The target is a TetR family transcriptional regulator from Nocardia.

Target sequence: MRGNDSGSDPKSVMRLGFELAIVLLDATEAVATQALERLEVAAGDWARDGVPIDTVQHAIHRGVKVSLDRIDPTGERGCADRAFLVDMLDLLTSTVSRAYVAAIQDP

Starting binder: SAKEEKEKLLERYAKTLIKLLKEGDEEKIWEYVDKIFKDESLSDIKEIGKLIDKEDPEANKKLSDLALDIAFAFILN

A model of the two together, with the target as the first chain:
């Protein structure tokens, strides 16, 4: 990992962006509210563009899994961090699902 | 103490990120974020985000917008 990433790999940067977004959702409530609103709008657009919901939900699960792998198992906050990521998974997937249902019902 | 030194390190990360965000060079921002993610735990990275928001909420908003733009690209690819 260290020294393997040249810093210009698009998939590696994209994964880092997703991880940072998850972290920022916990850091401040105002940022979290704005981020979820943006996700709901984006998911509606993806639904109207014909992006399969499975594509979106799989990507969310992959991103959360990467964040789970970063939890320090010996850290004081390990249990809380895991619970947070599970809550985030629920929140993110629910937001996407709501947007997809809304797009089908009111295209 | 070790705890105090960690707190000072996290504060320095936050101040440097704010500086980079104000300069607006996205490549430098992502290189620095990548360094932080390689070296620090999830809990410490969350603390850096809180420190950025406390010191410069507009910089934190810019960072979150940048992260979301990239995260949405991740989802589609």
């Amino acid at each position: 990992m260290r020294g393997n990433d040249s810093g210009s790999d698009p998939k590696s940067v994209m994964r880092l962006g997703f991880e940072l977004a998850i972290v920022l959702l916990d850091a401040t409530e105002a940022v979290a509210t704005q981020a979820l609103e943006r996700l709901e709008v984006a998911a509606g657009d993806w639904a109207r563009d014909g992006v399969p919901i499975d594509t979106v939900q799989h990507a969310i699960h992959r991103g959360v899994k990467v964040s789970l792998d970063r939890i320090d198992p010996t850290g004081e906050r390990g249990c809380a961090d895991r619970a947070f990521l599970v809550d985030m998974l629920d929140l993110l997937t629910s937001t996407v699902s709501r947007a997809y249902v809304a797009a089908i019902q009111d295209p | 103490s070790a705890k105090e030194e960690k707190e000072k390190l996290l504060e320095r990360y936050a101040k440097t990120l704010i500086k980079l965000l104000k300069e607006g060079d996205e490549e430098k921002i992502w290189e620095y974020v990548d360094k932080i993610f390689k070296d620090e735990s999830l809990s410490d990275i969350k603390e850096i985000g809180k420190l950025i928001d406390k010191e410069d909420p507009e910089a934190n908003k810019k960072l979150s917008d940048l992260a979301l733009d990239i995260a949405f690209a991740f989802i589609l690819n």

All structures and binding effects described here were computed, not measured.

## Candidate 1: N60→H

By the model's reckoning, N60→H made a much stronger binder than the starting design. In the binder's fourth helix, asparagine had only grazed target L24, T28 and V31, whereas histidine rested against L24 and V31. Its broad ring probably covered this hydrophobic patch better. The candidate became the running best.

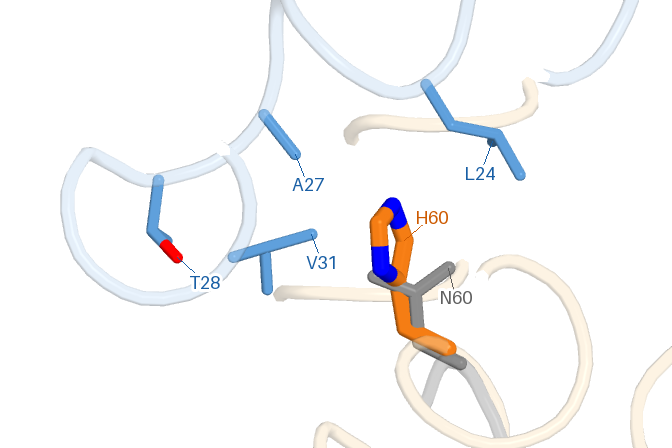
N60→H with target L24, A27, T28 and V31, showing the old side chain in gray, the new in orange and target residues in blue. In every panel, a dashed line is a polar contact in that particular model; the discussion ignores those that don't recur across predictions.

## Candidate 2: E47→D

The E47→D candidate was predicted to bind far less strongly than the running best. Glutamate, in the third helix, had no steady partner, while aspartate formed a salt bridge with target R77. However, binder L42 lost target R70, I71 and D81, which may have outweighed the new charge pair.

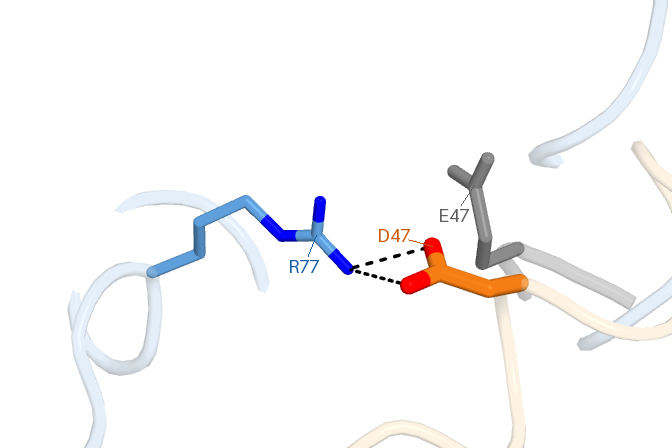
E47→D with target R77.

## Candidate 3: S43→N

Set against the running best, S43→N came out much weaker in the model. Serine had lain against target R77 and hydrogen-bonded to target D81; asparagine merely brushed D81. Binder K46 also lost its salt bridge to D81, suggesting that the larger side chain disturbed a snug polar arrangement.

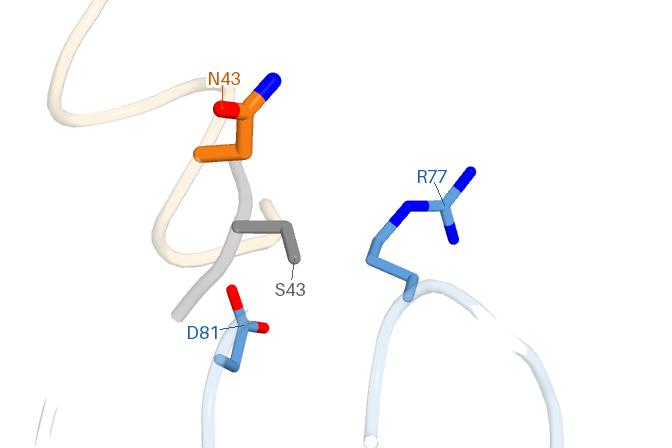
S43→N with target R77 and D81.

## Candidate 4: H60→L

With H60→L, predicted binding strength shrank sharply. Leucine kept target V31 but lost L24, and binder L42 again shed contacts. Since both asparagine and leucine trailed histidine, the ring's shape seemed to matter more than hydrophobicity alone.

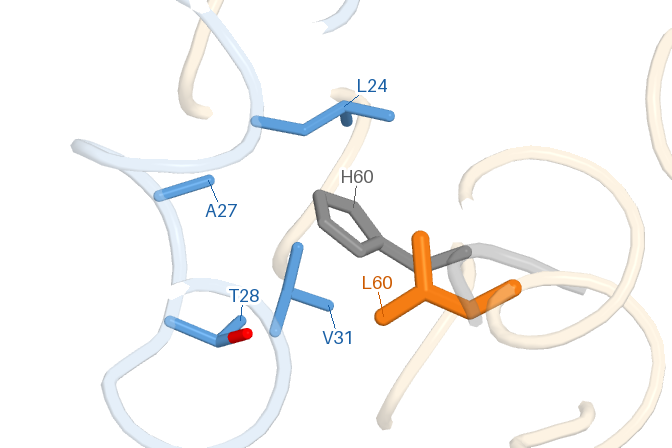
H60→L with target L24, A27, T28 and V31.

## Candidate 5: I45→F and I75→F

The model rated I45→F with I75→F far below the running best. Binder F45 added target L20 to the existing V23 contact. Binder F75 added L39 and I60 to the target pocket of F18, W46, V56 and A59. The rings may have crowded these sites, but neither mutation could be blamed individually.

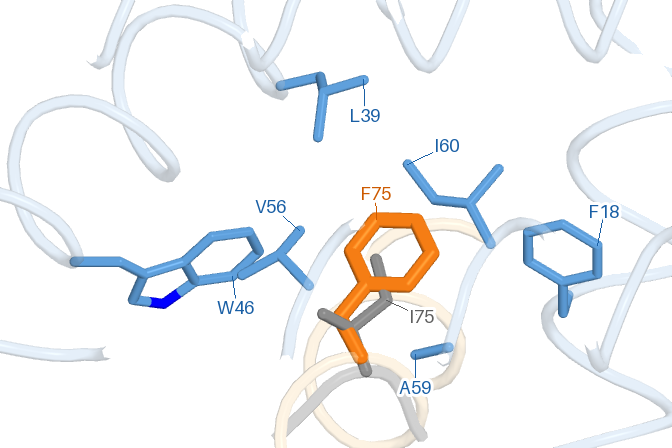
I75→F with target F18, L39, W46, V56, A59 and I60.

## Candidate 6: F37→L

F37→L was expected to bind the target much less strongly than the running best. From the second helix, phenylalanine had spread across target L16, E19, L20 and R70. Leucine kept only the backbone hydrogen bond to R70, apparently lacking the ring's reach.

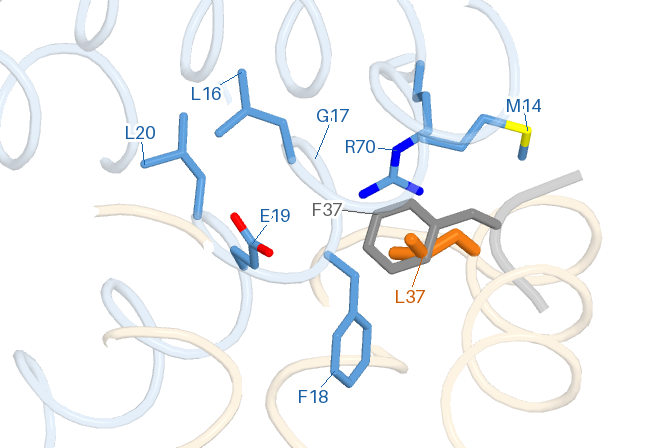
F37→L with target L16, E19, L20 and R70.

## Candidate 7: E27→Y and A67→M

Compared with the running best, E27→Y with A67→M bound far more weakly in the prediction. Binder position 27 had no stable target contact either way. Binder A67 had nestled against target L20 and A21, but methionine kept only L20, and binder W30 lost target G17 and L20. Methionine may have wedged the helices apart, although it was not tested alone.

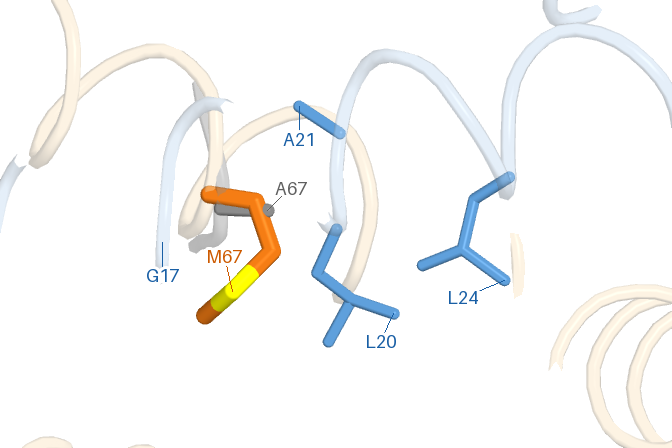
A67→M with target G17, L20, A21 and L24.

## Candidate 8: S64→I

For S64→I, computed binding strength fell steeply. Isoleucine pressed against target L24 and V31, which serine had only skimmed, but binder H60 lost both. The two side chains probably competed for the same patch.

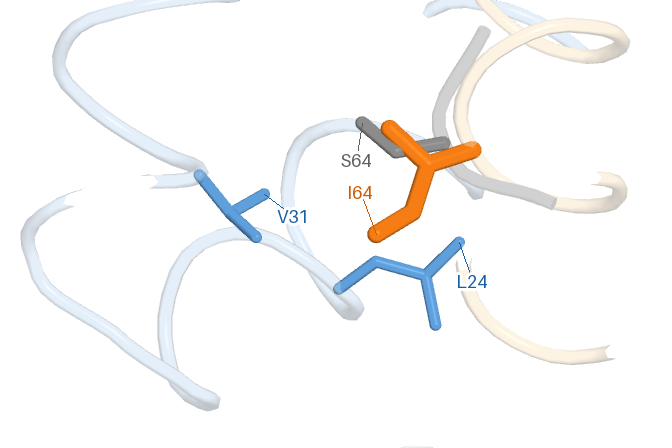
S64→I with target L24 and V31.

## Candidate 9: D34→S

By the model's estimate, D34→S was a stronger binder than the running best. Aspartate, in the second helix, had lain against target L16, which serine scarcely reached. Removing a charge from beside a hydrophobic residue plausibly lowered the cost of shedding water. This candidate became the running best.

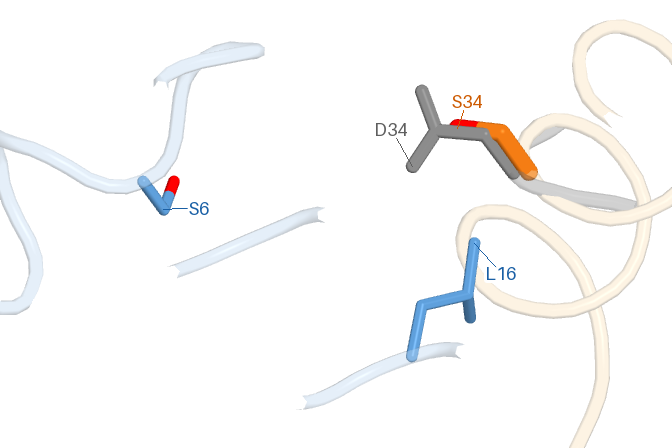
D34→S with target S6 and L16.

## Candidate 10: K61→H

The K61→H candidate was modelled as binding less strongly than the running best. Lysine had just brushed target Q34; histidine hydrogen-bonded to it and met target V31. Yet neighbouring binder H60 lost target L24, perhaps the more valuable contact.

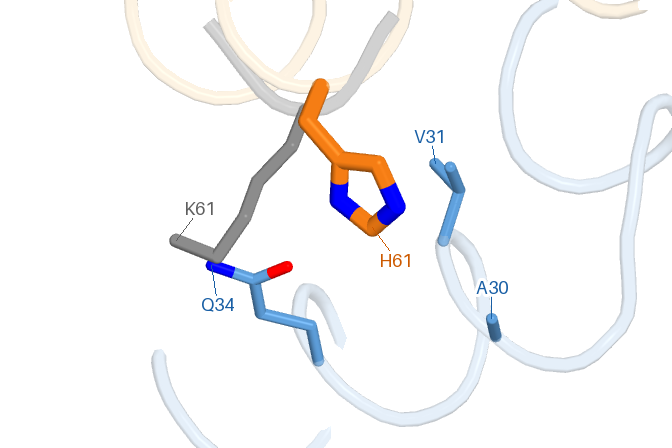
K61→H with target A30, V31 and Q34.

## Candidate 11: A71→W and F74→Q

Against the running best, A71→W with F74→Q was far weaker by prediction. Binder A71 had touched target F18, and tryptophan also reached G17, L39, I60 and L92. Binder F74 had covered target M14, R15, F18, A59, R62 and G63, of which glutamine kept only M14. Crowding by tryptophan, loss of the phenylalanine ring, or both could have been responsible.

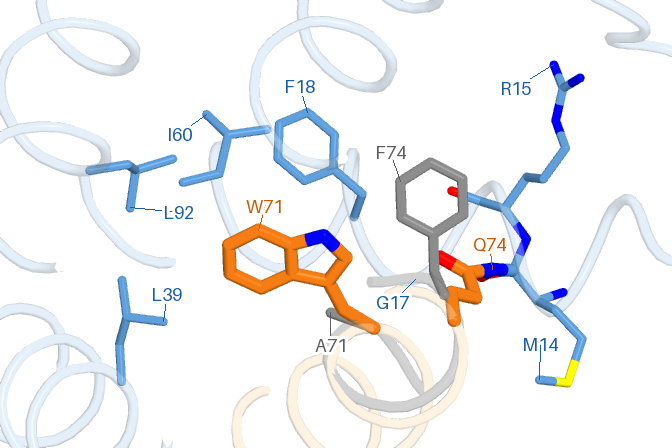
A71→W and F74→Q with target M14, R15, G17, F18, L39, I60 and L92.

## Candidate 12: F37→I

With F37→I, expected binding strength dropped heavily. Like leucine, isoleucine preserved the backbone hydrogen bond to target R70 but lost the side-chain contacts. Binder W30 and V33 also parted from target L16. An aliphatic side chain again seemed a poor substitute for the ring.

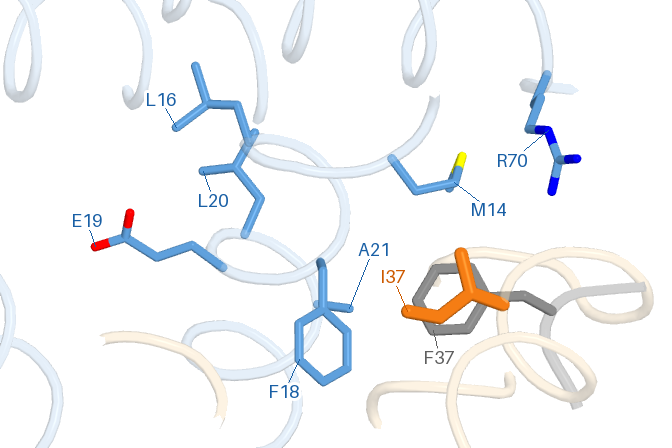
F37→I with target L16, E19, L20 and R70.

## Candidate 13: F37→P and L76→F

The model judged F37→P with L76→F a much weaker binder than the running best. It could not place this candidate reliably, so the new contacts were unknown. Proline removed the ring at 37 and tends to disrupt helices, while phenylalanine added bulk where binder L76 had met target W46 and V51. Their effects could not be separated.

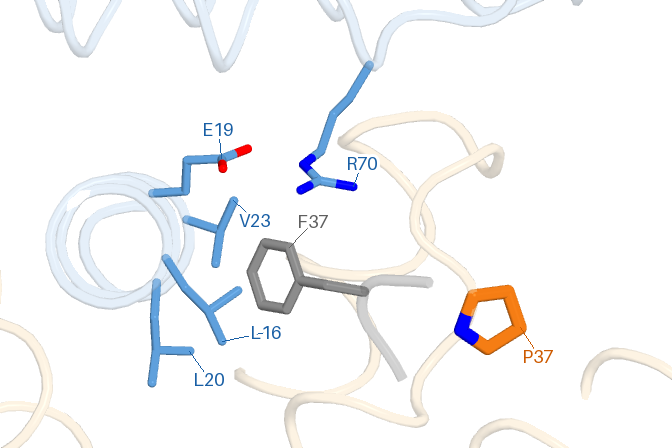
F37→P, laid onto the earlier design's pose, with target L16, E19, L20, V23 and R70.

## Candidate 14: L76→M

L76→M was computed to bind far less strongly than the running best. At the end of the fourth helix, methionine kept target W46 but lost V51. Leucine's branched shape may have fitted better, though this small change hardly explained so large a loss.

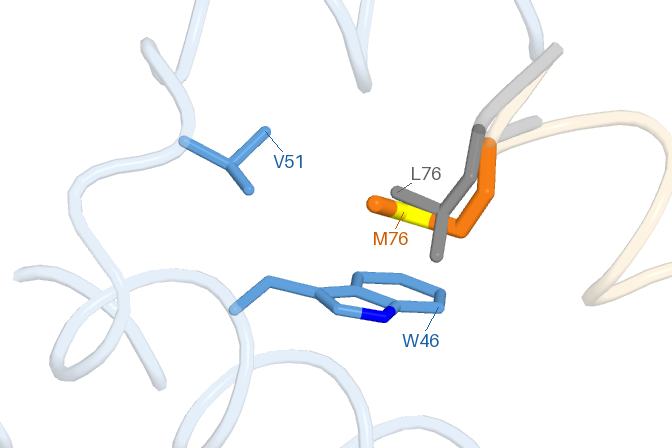
L76→M with target W46 and V51.

## Candidate 15: S41→Y

Next to the running best, S41→Y was predicted to be much weaker. Serine, in the loop before the third helix, had lightly touched target R70. The tyrosine candidate had no trustworthy placement on the target, so a lack of room for the ring was only a guess.

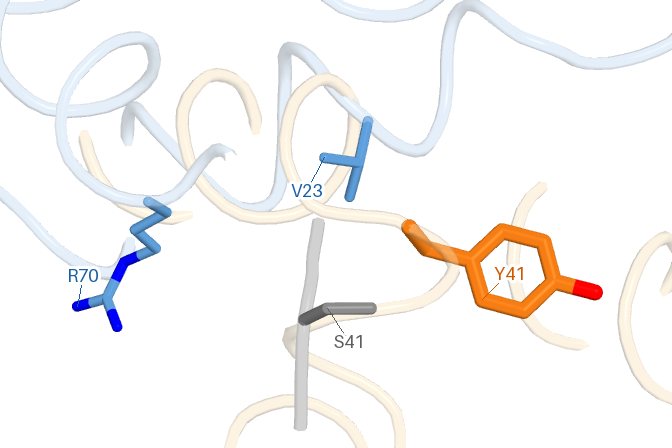
S41→Y, laid onto the earlier design's pose, with target V23 and R70.

## Candidate 16: D53→E and I70→Q

For D53→E with I70→Q, predicted binding strength grew. Binder D53 had hydrogen-bonded to the backbone of target T28; the longer glutamate instead lay along A27, T28 and V31. Binder I70 had touched target V13, M14 and G17, while glutamine kept only V13. Meanwhile, binder W30 gained target V13 and binder I75 gained target I60, hinting at better seating. Neither mutation could be credited alone, and both entered the running best.

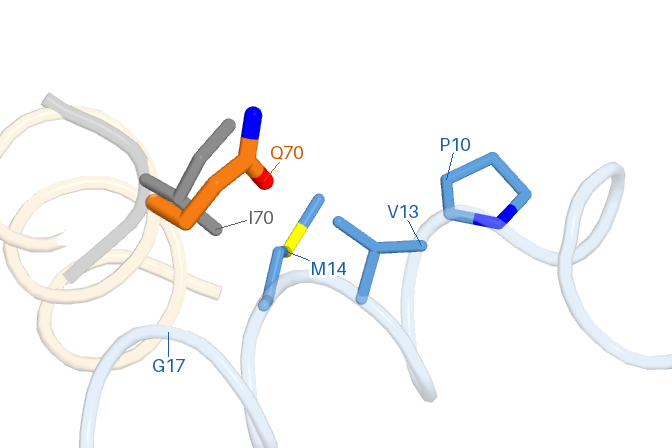
I70→Q with target P10, V13, M14 and G17.

## Candidate 17: N77→R

In the model's view, N77→R was about as good a binder as the running best. At the binder's C-terminus, arginine made fuller contact with target M14 than asparagine had, but came near the positively charged target R62. Packing and repulsion may have cancelled, and the mutation was not kept.

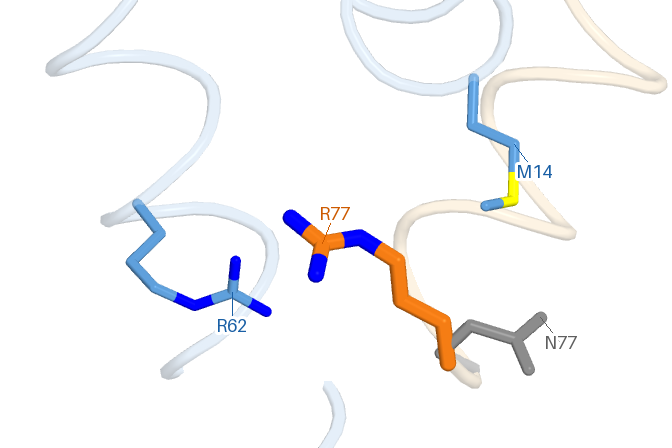
N77→R with target M14 and R62.

## Candidate 18: L76→D

The L76→D candidate was expected to bind less strongly than the running best. Leucine had leaned on target W46, which the short, charged aspartate hardly reached. Binder K50 also lost its salt bridge to target D26. As with methionine, a poorer fit to this hydrophobic edge was a plausible cause.

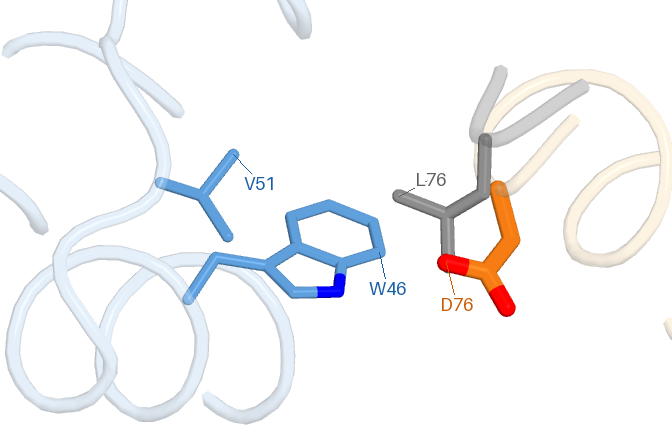
L76→D with target W46 and V51.

## The resulting design

Candidate 16 was the best overall. It carried N60→H, D34→S, D53→E and I70→Q, and was predicted to bind much more strongly than the starting design, with a confidently modelled interface.

Final binder: SAKEEKEKLLERYAKTLIKLLKEGDEEKIWEYVSKIFKDESLSDIKEIGKLIEKEDPEAHKKLSDLALDQAFAFILN

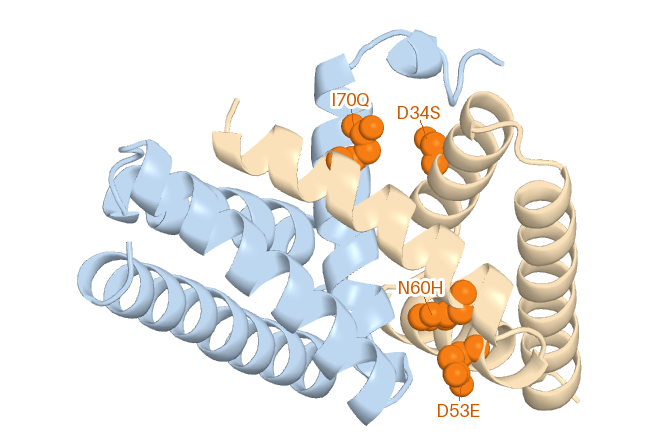
The final complex, with the target pale blue, the binder pale orange and side chains differing from the start as orange spheres.

## What the target wants

The predictions favored a largely hydrophobic interface. Binder W30, V33 and F37 covered target L16 and L20, with an aromatic ring preferred at 37. Binder F72, F74, I75 and L76 gathered around target F18 and W46, with leucine preferred at 76. Histidine at binder position 60 suited target L24 and V31. Small alanines at binder 67 and 71 and isoleucines at 45 and 75 appeared worth keeping, though they were only changed in pairs.

Among polar residues, the predictions favored serine at binder 34 and 43, and E53 together with Q70. Salt bridges joined binder D44 to target R77, K46 to target D81, K50 to target D26, and D65 and D69 to target R38, although none of these binder residues was mutated.

The predictions argued against charge beside target L16, tyrosine at binder 41, aspartate at binder 47, and replacements at binder 61 or 64 that displaced H60. A new contact was often a poor bargain when an established one was lost.